# Shaping a nanobody against a DUF2442 domain-containing protein

The binder, a nanobody, covers a patch of helices, strands and loops on a bacterial DUF2442 domain-containing protein. This surface mixes hydrophobic side chains with charged and polar ones. All structures and outcomes here are computed, and only experiments could confirm them.

Target sequence: MNPRVKAVKARDDYKLEITFSNGEVGMYDCSPLLNFGVFTELKDKIYFQQARAAHGTVVWPHEQDICPDTSYLDSVKIKKSPNKSLQRTGTKSRASTEFCRSAK

Starting binder: QVKLQESGGGLVQPGESLTLSCAVSVRDFTIIYLGWYRQAPGKQREMVASINDYGNTGYLDSVKGRFTVSRDNTKNTVKLQMNSLKPEDTAIYYCNAIALDDDDYGDYWGQGTQVTVSS

A model of the two together, with the target as the first chain:
């Protein structure tokens, strides 16, 4: 099972800095989502900043969410936290353009 | 809980101004986001203006420079100053508040106020 979202911080240019349950930190680019359905609301940067970690992924208040696996697989991993990092990732991650639609 | 009441809508001529107000009644919650949304007949609801608890603001492109959102924490109100109104601004305007409720969002909406801009 891929690591789950533990914490999220909204960054400039519709990027999310995501801390995963395994201590990895990734940058997730939301720009490709902005033209799809309920995600068009994210274009407002004030609303975008309301992202939070819930249910092992990133959610927004009006029920937009990112698939948990997509949040990990499509994020660009950056330098790990100061803890002893998990160096091994096993198989190569695969980029995915698919995303969960918001639950209603 | 949180209750929202909009006021200030009405009928105006093109080029005139209106100020919408949203009275926010809150108990034991922190309001982290306030937004003004509008829905014209036959159209999808769209975000018009937003403000967070730090005072940062966002606007729909078509209203930038004409509309200003502000928050008065001493009166628990959020206002939308609408200048240079155009017929395309005709819509029902809704106030939205997002509150922290323990570890979950509380999502609250007013009932809306009509703004009509006639020629």
């Amino acid at each position: 099972m891929n690591p789950r979202v533990k914490a999220v911080k909204a960054r400039d240019d519709y990027k999310l800095e995501i801390t995963f349950s395994n201590g990895e930190v990734g940058m997730y680019d939301c720009s490709p989502l902005l033209n799809f359905g309920v995600f068009t609301e994210l274009k407002d940067k004030i609303y975008f900043q309301q992202a939070r970690a819930a249910h092992g992924t990133v959610v927004w208040p009006h029920e937009q969410d990112i698939c948990p696996d997509t949040s990990y697989l499509d994020s660009v991993k950056i330098k790990k936290s100061p803890n002893k990092s998990l160096q091994r990732t096993g198989t190569k991650s695969r980029a995915s353009t698919e995303f969960c639609r918001s639950a209603k | 809980q949180v209750k929202l009441q909009e006021s200030g809508g009405g009928l105006v001529q093109p080029g005139e101004s209106l100020t919408l107000s949203c009275a926010v009644s809150v108990r034991d919650f922190t309001i982290i986001y306030l937004g003004w949304y509008r829905q014209a007949p036959g159209k999808q609801r769209e975000m018009v203006a937003s403000i967070n608890d730090y005072g940062n603001t966002g606007y729909l492109d078509s209203v930038k420079g004409r509309f200003t959102v502000s928050r008065d924490n001493t009166k628990n109100t959020v206002k939308l100053q609408m200048n240079s109104l155009k017929p395309e601004d005709t819509a029902i305007y809704y106030c939205n508040a997002i509150a922290l409720d323990d570890d979950d969002y509380g999502d609250y909406w007013g009932q809306g106020t009509q703004v009509t801009v006639s020629s």

Residues are numbered sequentially along each chain, not by an antibody scheme, and CDR1 to CDR3 are the binder's variable loops. Each candidate is built from and compared with the reference, the best design so far.

## 1. Ser50Thr

Q: What does Ser50Thr do in the binder's CDR2?

A: It comes out far behind in the prediction. Ser50 hydrogen-bonds to target Asp44 and rests against target Ile46, whereas the candidate cannot be placed reliably. Threonine keeps the hydroxyl, so its extra methyl may crowd a tight site.

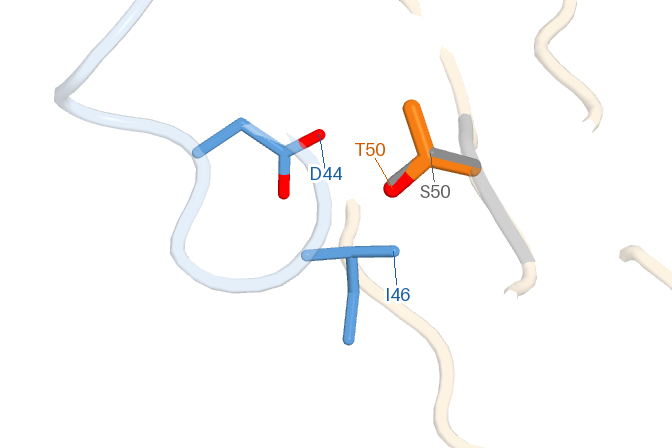
Ser50Thr is laid onto the earlier pose, with the old side chain gray, the new one orange, and target Asp44 and Ile46 blue. Here and below, any dashes link polar atoms that lie close in one sampled model; the text counts only contacts that most of the models share.

## 2. Asn52Gly + Gly58Glu

Q: How does Asn52Gly + Gly58Glu fare in CDR2?

A: The pair scores far below the reference, with no dependable binding position. Asn52 lies against target Ile46 and hydrogen-bonds to target Gln49, while Gly58 grazes target Asp44 and Ile46. Losing the asparagine side chain or bringing a negative charge near Asp44 could each be responsible.

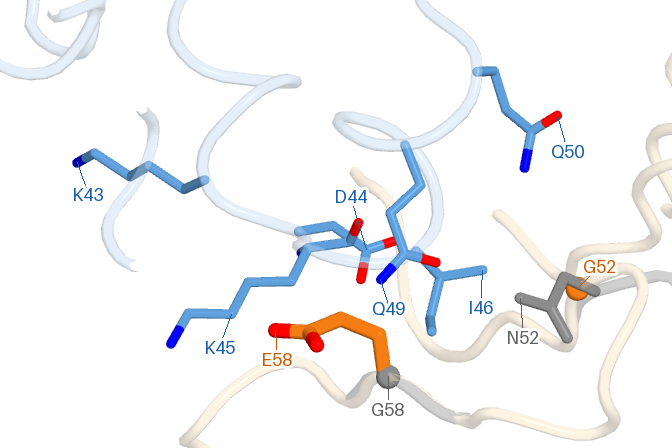
Asn52Gly + Gly58Glu is overlaid on the earlier pose near target Asp44, Ile46 and Gln49.

## 3. Tyr33Arg + Gly58Phe

Q: What follows from Tyr33Arg + Gly58Phe, in CDR1 and CDR2?

A: This candidate is expected to be a much weaker binder, and its placement is uncertain. The Tyr33 ring nestles against target Ile46, Tyr47 and Gln50, a partly hydrophobic patch that may suit arginine poorly. Phenylalanine also adds bulk near target Asp44 and Ile46, so the cause cannot be separated.

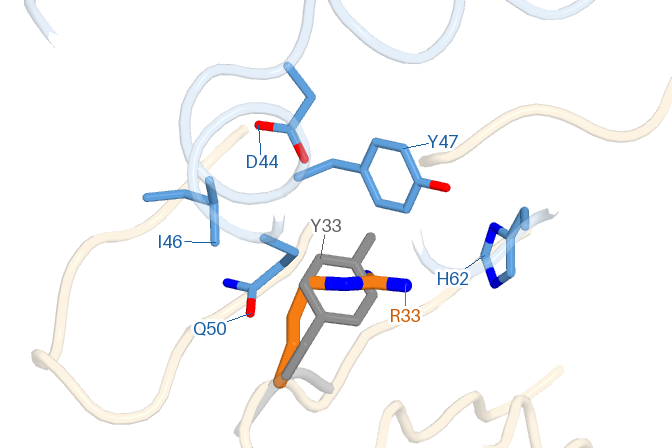
Tyr33Arg is shown on the earlier pose with target Ile46, Tyr47 and Gln50.

## 4. Asp104Pro

Q: What does Asp104Pro do in CDR3?

A: It comes out far ahead in the prediction and becomes the reference. Asp104 has no lasting target contact, but proline sits against target Ala54, and binder Tyr105 gains a hydrogen bond to the backbone of target Arg52. The proline ring offers a nonpolar surface and restricts the backbone, perhaps holding the loop against the target strand.

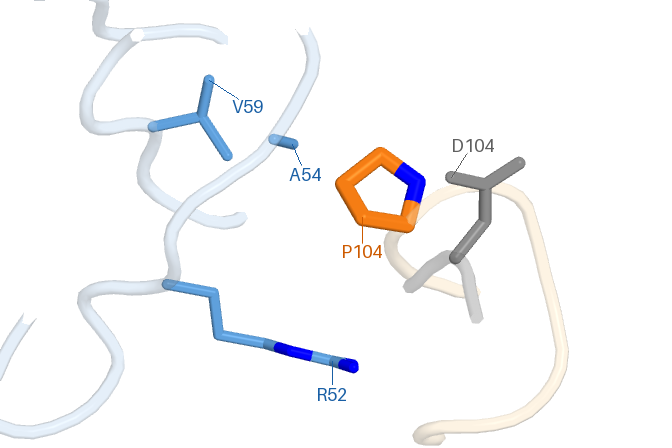
Asp104Pro appears with target Arg52, Ala54 and Val59.

## 5. Asp107Ser

Q: How does Asp107Ser, further along CDR3, compare?

A: It scores far below the reference. Asp107 hydrogen-bonds to target His62, while serine only brushes His62 and neighbouring Pro61. The shorter, neutral side chain probably cannot replace that bond, and a new contact between binder Tyr105 and target Val59 does not compensate.

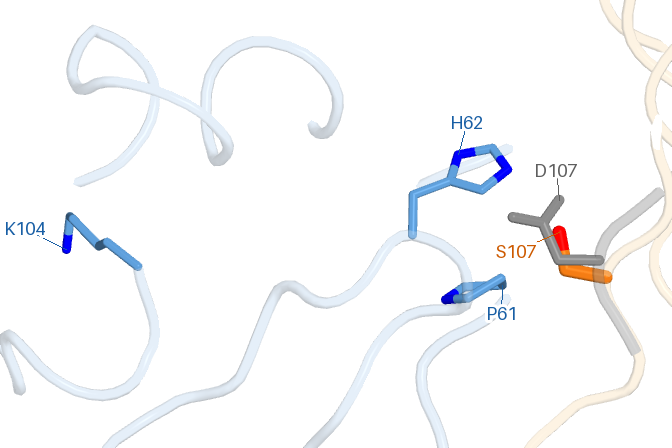
Asp107Ser appears with target Pro61, His62 and Lys104.

## 6. Ile98Ser

Q: What happens with Ile98Ser in CDR3?

A: A much weaker binder is expected, with no reliable placement. Ile98 leans on the nonpolar ring of target Pro61, which a small, polar serine probably covers poorly.

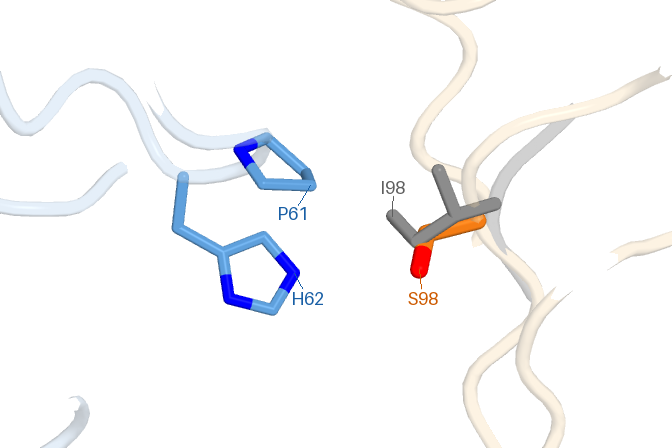
Ile98Ser is laid onto the earlier pose beside target Pro61 and His62.

## 7. Ile98Val + Tyr105Ser

Q: How does Ile98Val + Tyr105Ser fare in CDR3?

A: It falls behind in the prediction. Valine preserves the contact with target Pro61. Tyr105 hydrogen-bonds to the backbone of target Gln50 and Arg52 and lies against target Arg52, Trp60 and Pro61, whereas serine holds none of these. Losing the tyrosine is the likelier cause, though neither replacement is tested alone.

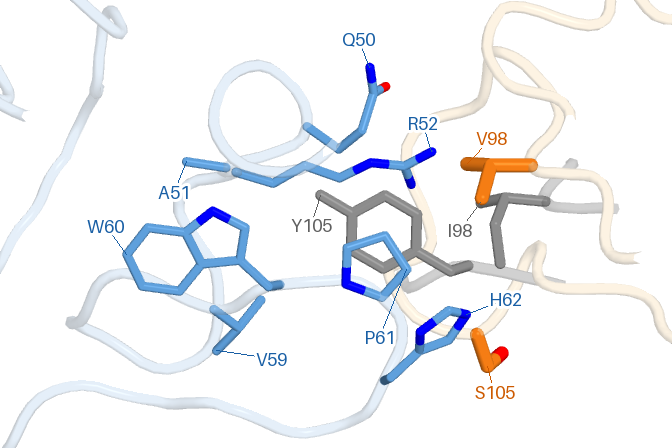
Ile98Val + Tyr105Ser is shown with target Gln50, Arg52, Trp60 and Pro61.

## 8. Ser50Ala + Tyr59Trp

Q: What does Ser50Ala + Tyr59Trp do in CDR2?

A: The candidate scores far below the reference and finds no convincing position. Alanine lacks the hydroxyl that bonds to target Asp44, a plausible cause. Tyr59 has no persistent target contact, but a bulkier tryptophan could disturb the binder itself.

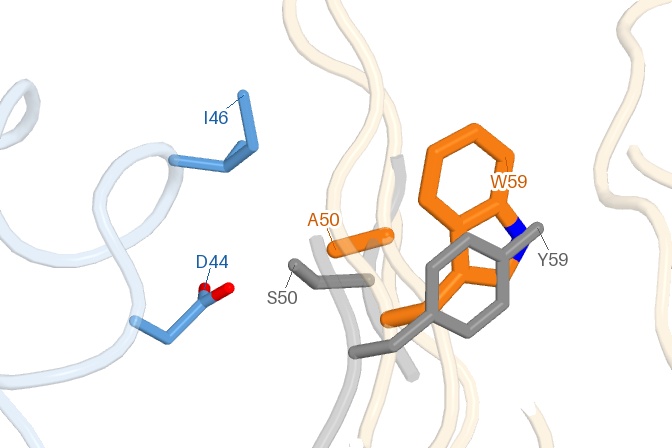
Ser50Ala + Tyr59Trp appears with target Asp44 and Ile46.

## 9. Phe29Ser + Asn56Gly

Q: What follows from Phe29Ser + Asn56Gly, in CDR1 and CDR2?

A: This is expected to be a stronger binder, and both replacements join the reference. Before and after, position 29 has no stable target contact and position 56 only skims target Ile46. Elsewhere, binder Tyr105 now rests against target Val59 and hydrogen-bonds to its backbone. The benefit may be indirect, and neither replacement can be credited alone.

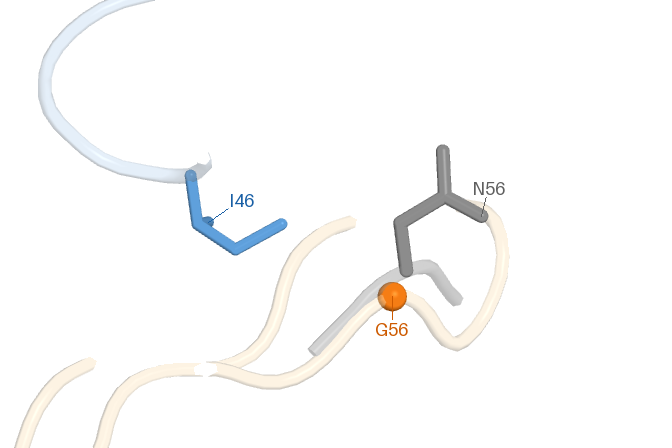
Asn56Gly is shown beside target Ile46.

## 10. Tyr33Asp

Q: How does Tyr33Asp compare in CDR1?

A: It lands far behind in the prediction, with its placement unresolved. Tyr33 covers target Ile46, Tyr47 and Gln50. Aspartate removes that broad aromatic surface and may also repel target Asp44.

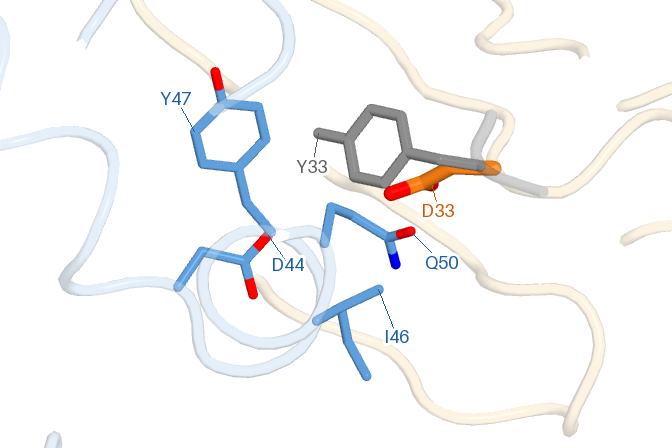
Tyr33Asp is overlaid on the earlier pose with target Asp44, Ile46, Tyr47 and Gln50.

## 11. Asp107Ser

Q: What does Asp107Ser do in CDR3 of the updated reference?

A: It scores below the reference again, though less severely. The hydrogen bond to target His62 gives way to faint contact with His62 and Pro61, and binder Pro104 loses a backbone hydrogen bond to target Arg52. The repeat suggests that aspartate matters in both backgrounds.

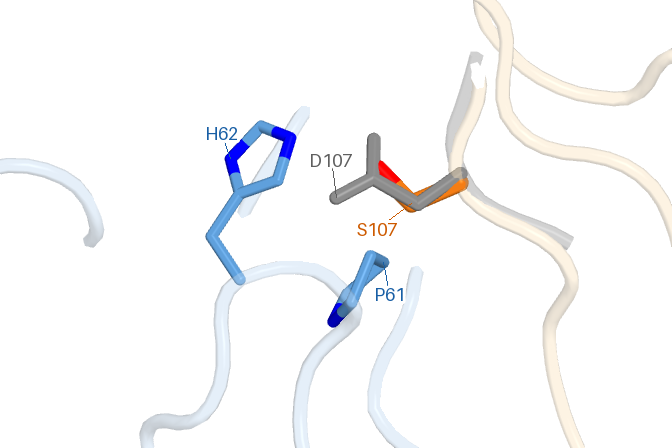
Asp107Ser is shown beside target Pro61 and His62.

## 12. Ser50Val + Asp107Ser

Q: How does Ser50Val + Asp107Ser fare across CDR2 and CDR3?

A: The pair is expected to be a much weaker binder and cannot be positioned with confidence. It removes side chains that hydrogen-bond to target Asp44 and His62. Asp107Ser alone costs less, so valine, branched and without a hydroxyl, appears to add harm.

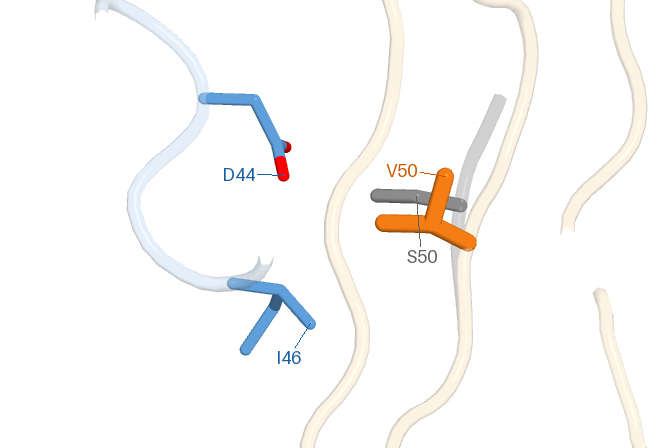
Ser50Val appears with target Asp44 and Ile46.

## 13. Ile32Val

Q: What happens with Ile32Val in CDR1?

A: It scores about level with the reference and is not kept. Isoleucine grazes target Gln50, and valine grazes target Gln50 and Arg52. One carbon fewer seems to matter little at this edge of the interface.

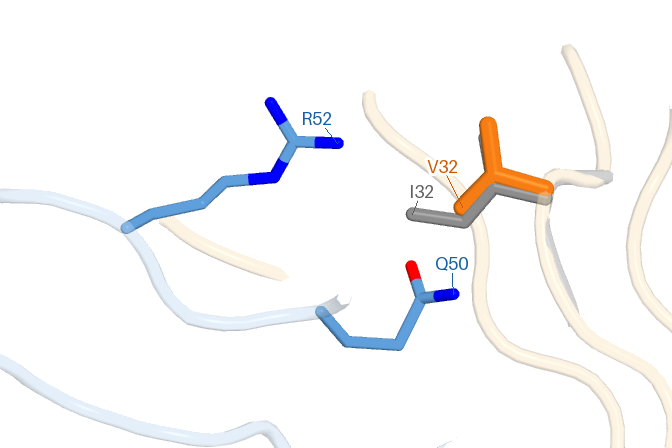
Ile32Val is shown with target Gln50 and Arg52.

## 14. Asp101Ser

Q: How does Asp101Ser compare in CDR3?

A: It scores above the reference and is carried forward. Aspartate makes no lasting target contact, and serine only brushes target Arg52. The contacts do not explain the gain, though removing a charge might ease repulsion within this acidic loop.

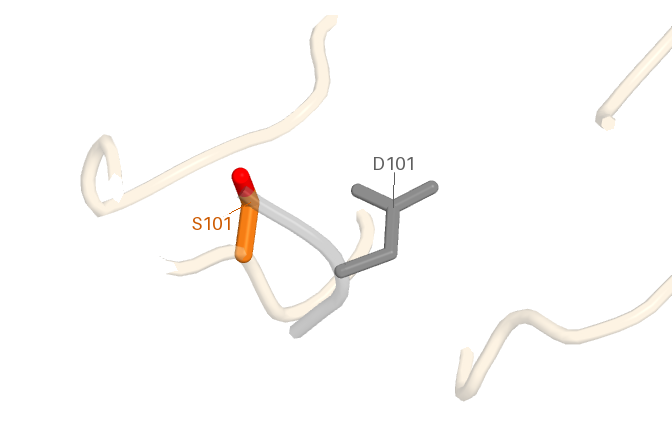
Asp101Ser is shown with no target residue close enough to draw.

## 15. Asp103Glu

Q: What does Asp103Glu do in CDR3?

A: The prediction is roughly a tie, so the reference stays. Glutamate keeps the negative charge but loses a glancing contact with target His55, which apparently contributes little.

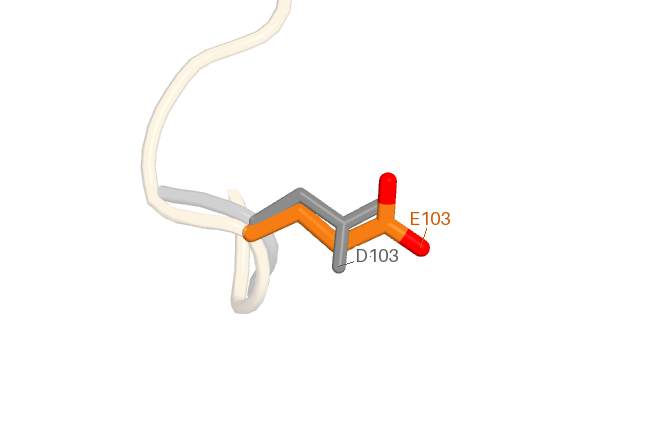
Asp103Glu appears with no target residue in drawing range.

## 16. Ile32Val + Ala99Pro

Q: What follows from Ile32Val + Ala99Pro, in CDR1 and CDR3?

A: It comes out far behind in the prediction. Both positions pick up faint contact with target Arg52. Binder Tyr105 gains contact with target Glu63, but no longer rests on target Arg52 or hydrogen-bonds to the backbone of Gln50 and Arg52. Since Ile32Val alone is neutral, proline is the likely cause, perhaps by bending the loop and displacing Tyr105.

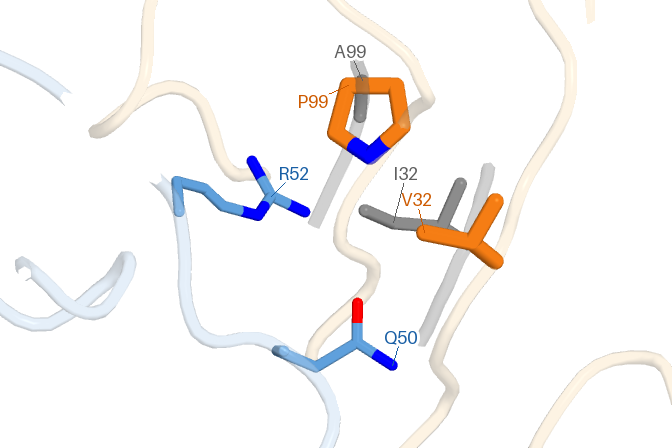
Ile32Val + Ala99Pro is shown with target Gln50 and Arg52.

## What this target wants from a binder

The best design is candidate 14, carrying Phe29Ser + Asn56Gly + Asp101Ser + Asp104Pro. It comes out far ahead of the start in the prediction, with a confidently modelled interface.

Final binder: QVKLQESGGGLVQPGESLTLSCAVSVRDSTIIYLGWYRQAPGKQREMVASINDYGGTGYLDSVKGRFTVSRDNTKNTVKLQMNSLKPEDTAIYYCNAIALSDDPYGDYWGQGTQVTVSS

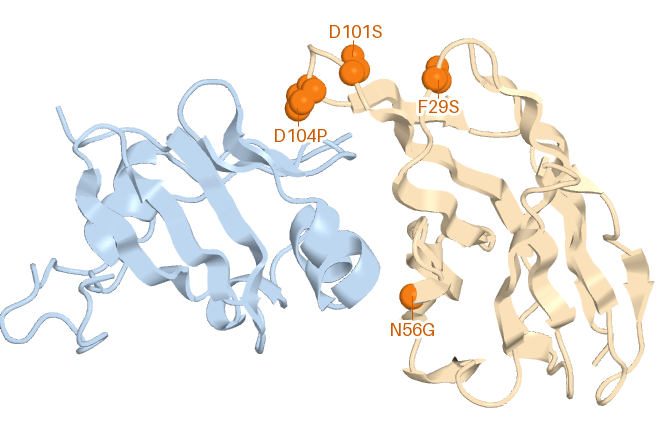
The whole final complex shows the target pale blue, the binder pale orange, and side chains changed from the start as orange spheres.

Around target Asp44 and Ile46, the predictions favor an aromatic ring at binder position 33 and a small hydroxyl side chain at 50. Around target Pro61 and His62, they favor a hydrophobic residue at binder position 98 and aspartate at 107. Against the target strands, they favor rigid Pro104 beside Tyr105, whose ring and hydroxyl suit both nonpolar contact and hydrogen bonding.

Binder Tyr37, Met47, Asn96 and Trp109 also contact the target but are never varied, and Asn52 is changed only in a pair. Peripheral binder positions 29, 32, 56, 101 and 103 accept the replacements tried.

The predictions argue against replacing binder Ser50, putting a charge at 33, shrinking 98, 105 or 107 to serine, or placing proline at 99, with the evidence for 99 and 105 coming from paired replacements. Overall, they favor keeping the existing anchors and adjusting CDR3 so that Tyr105 stays seated against the target.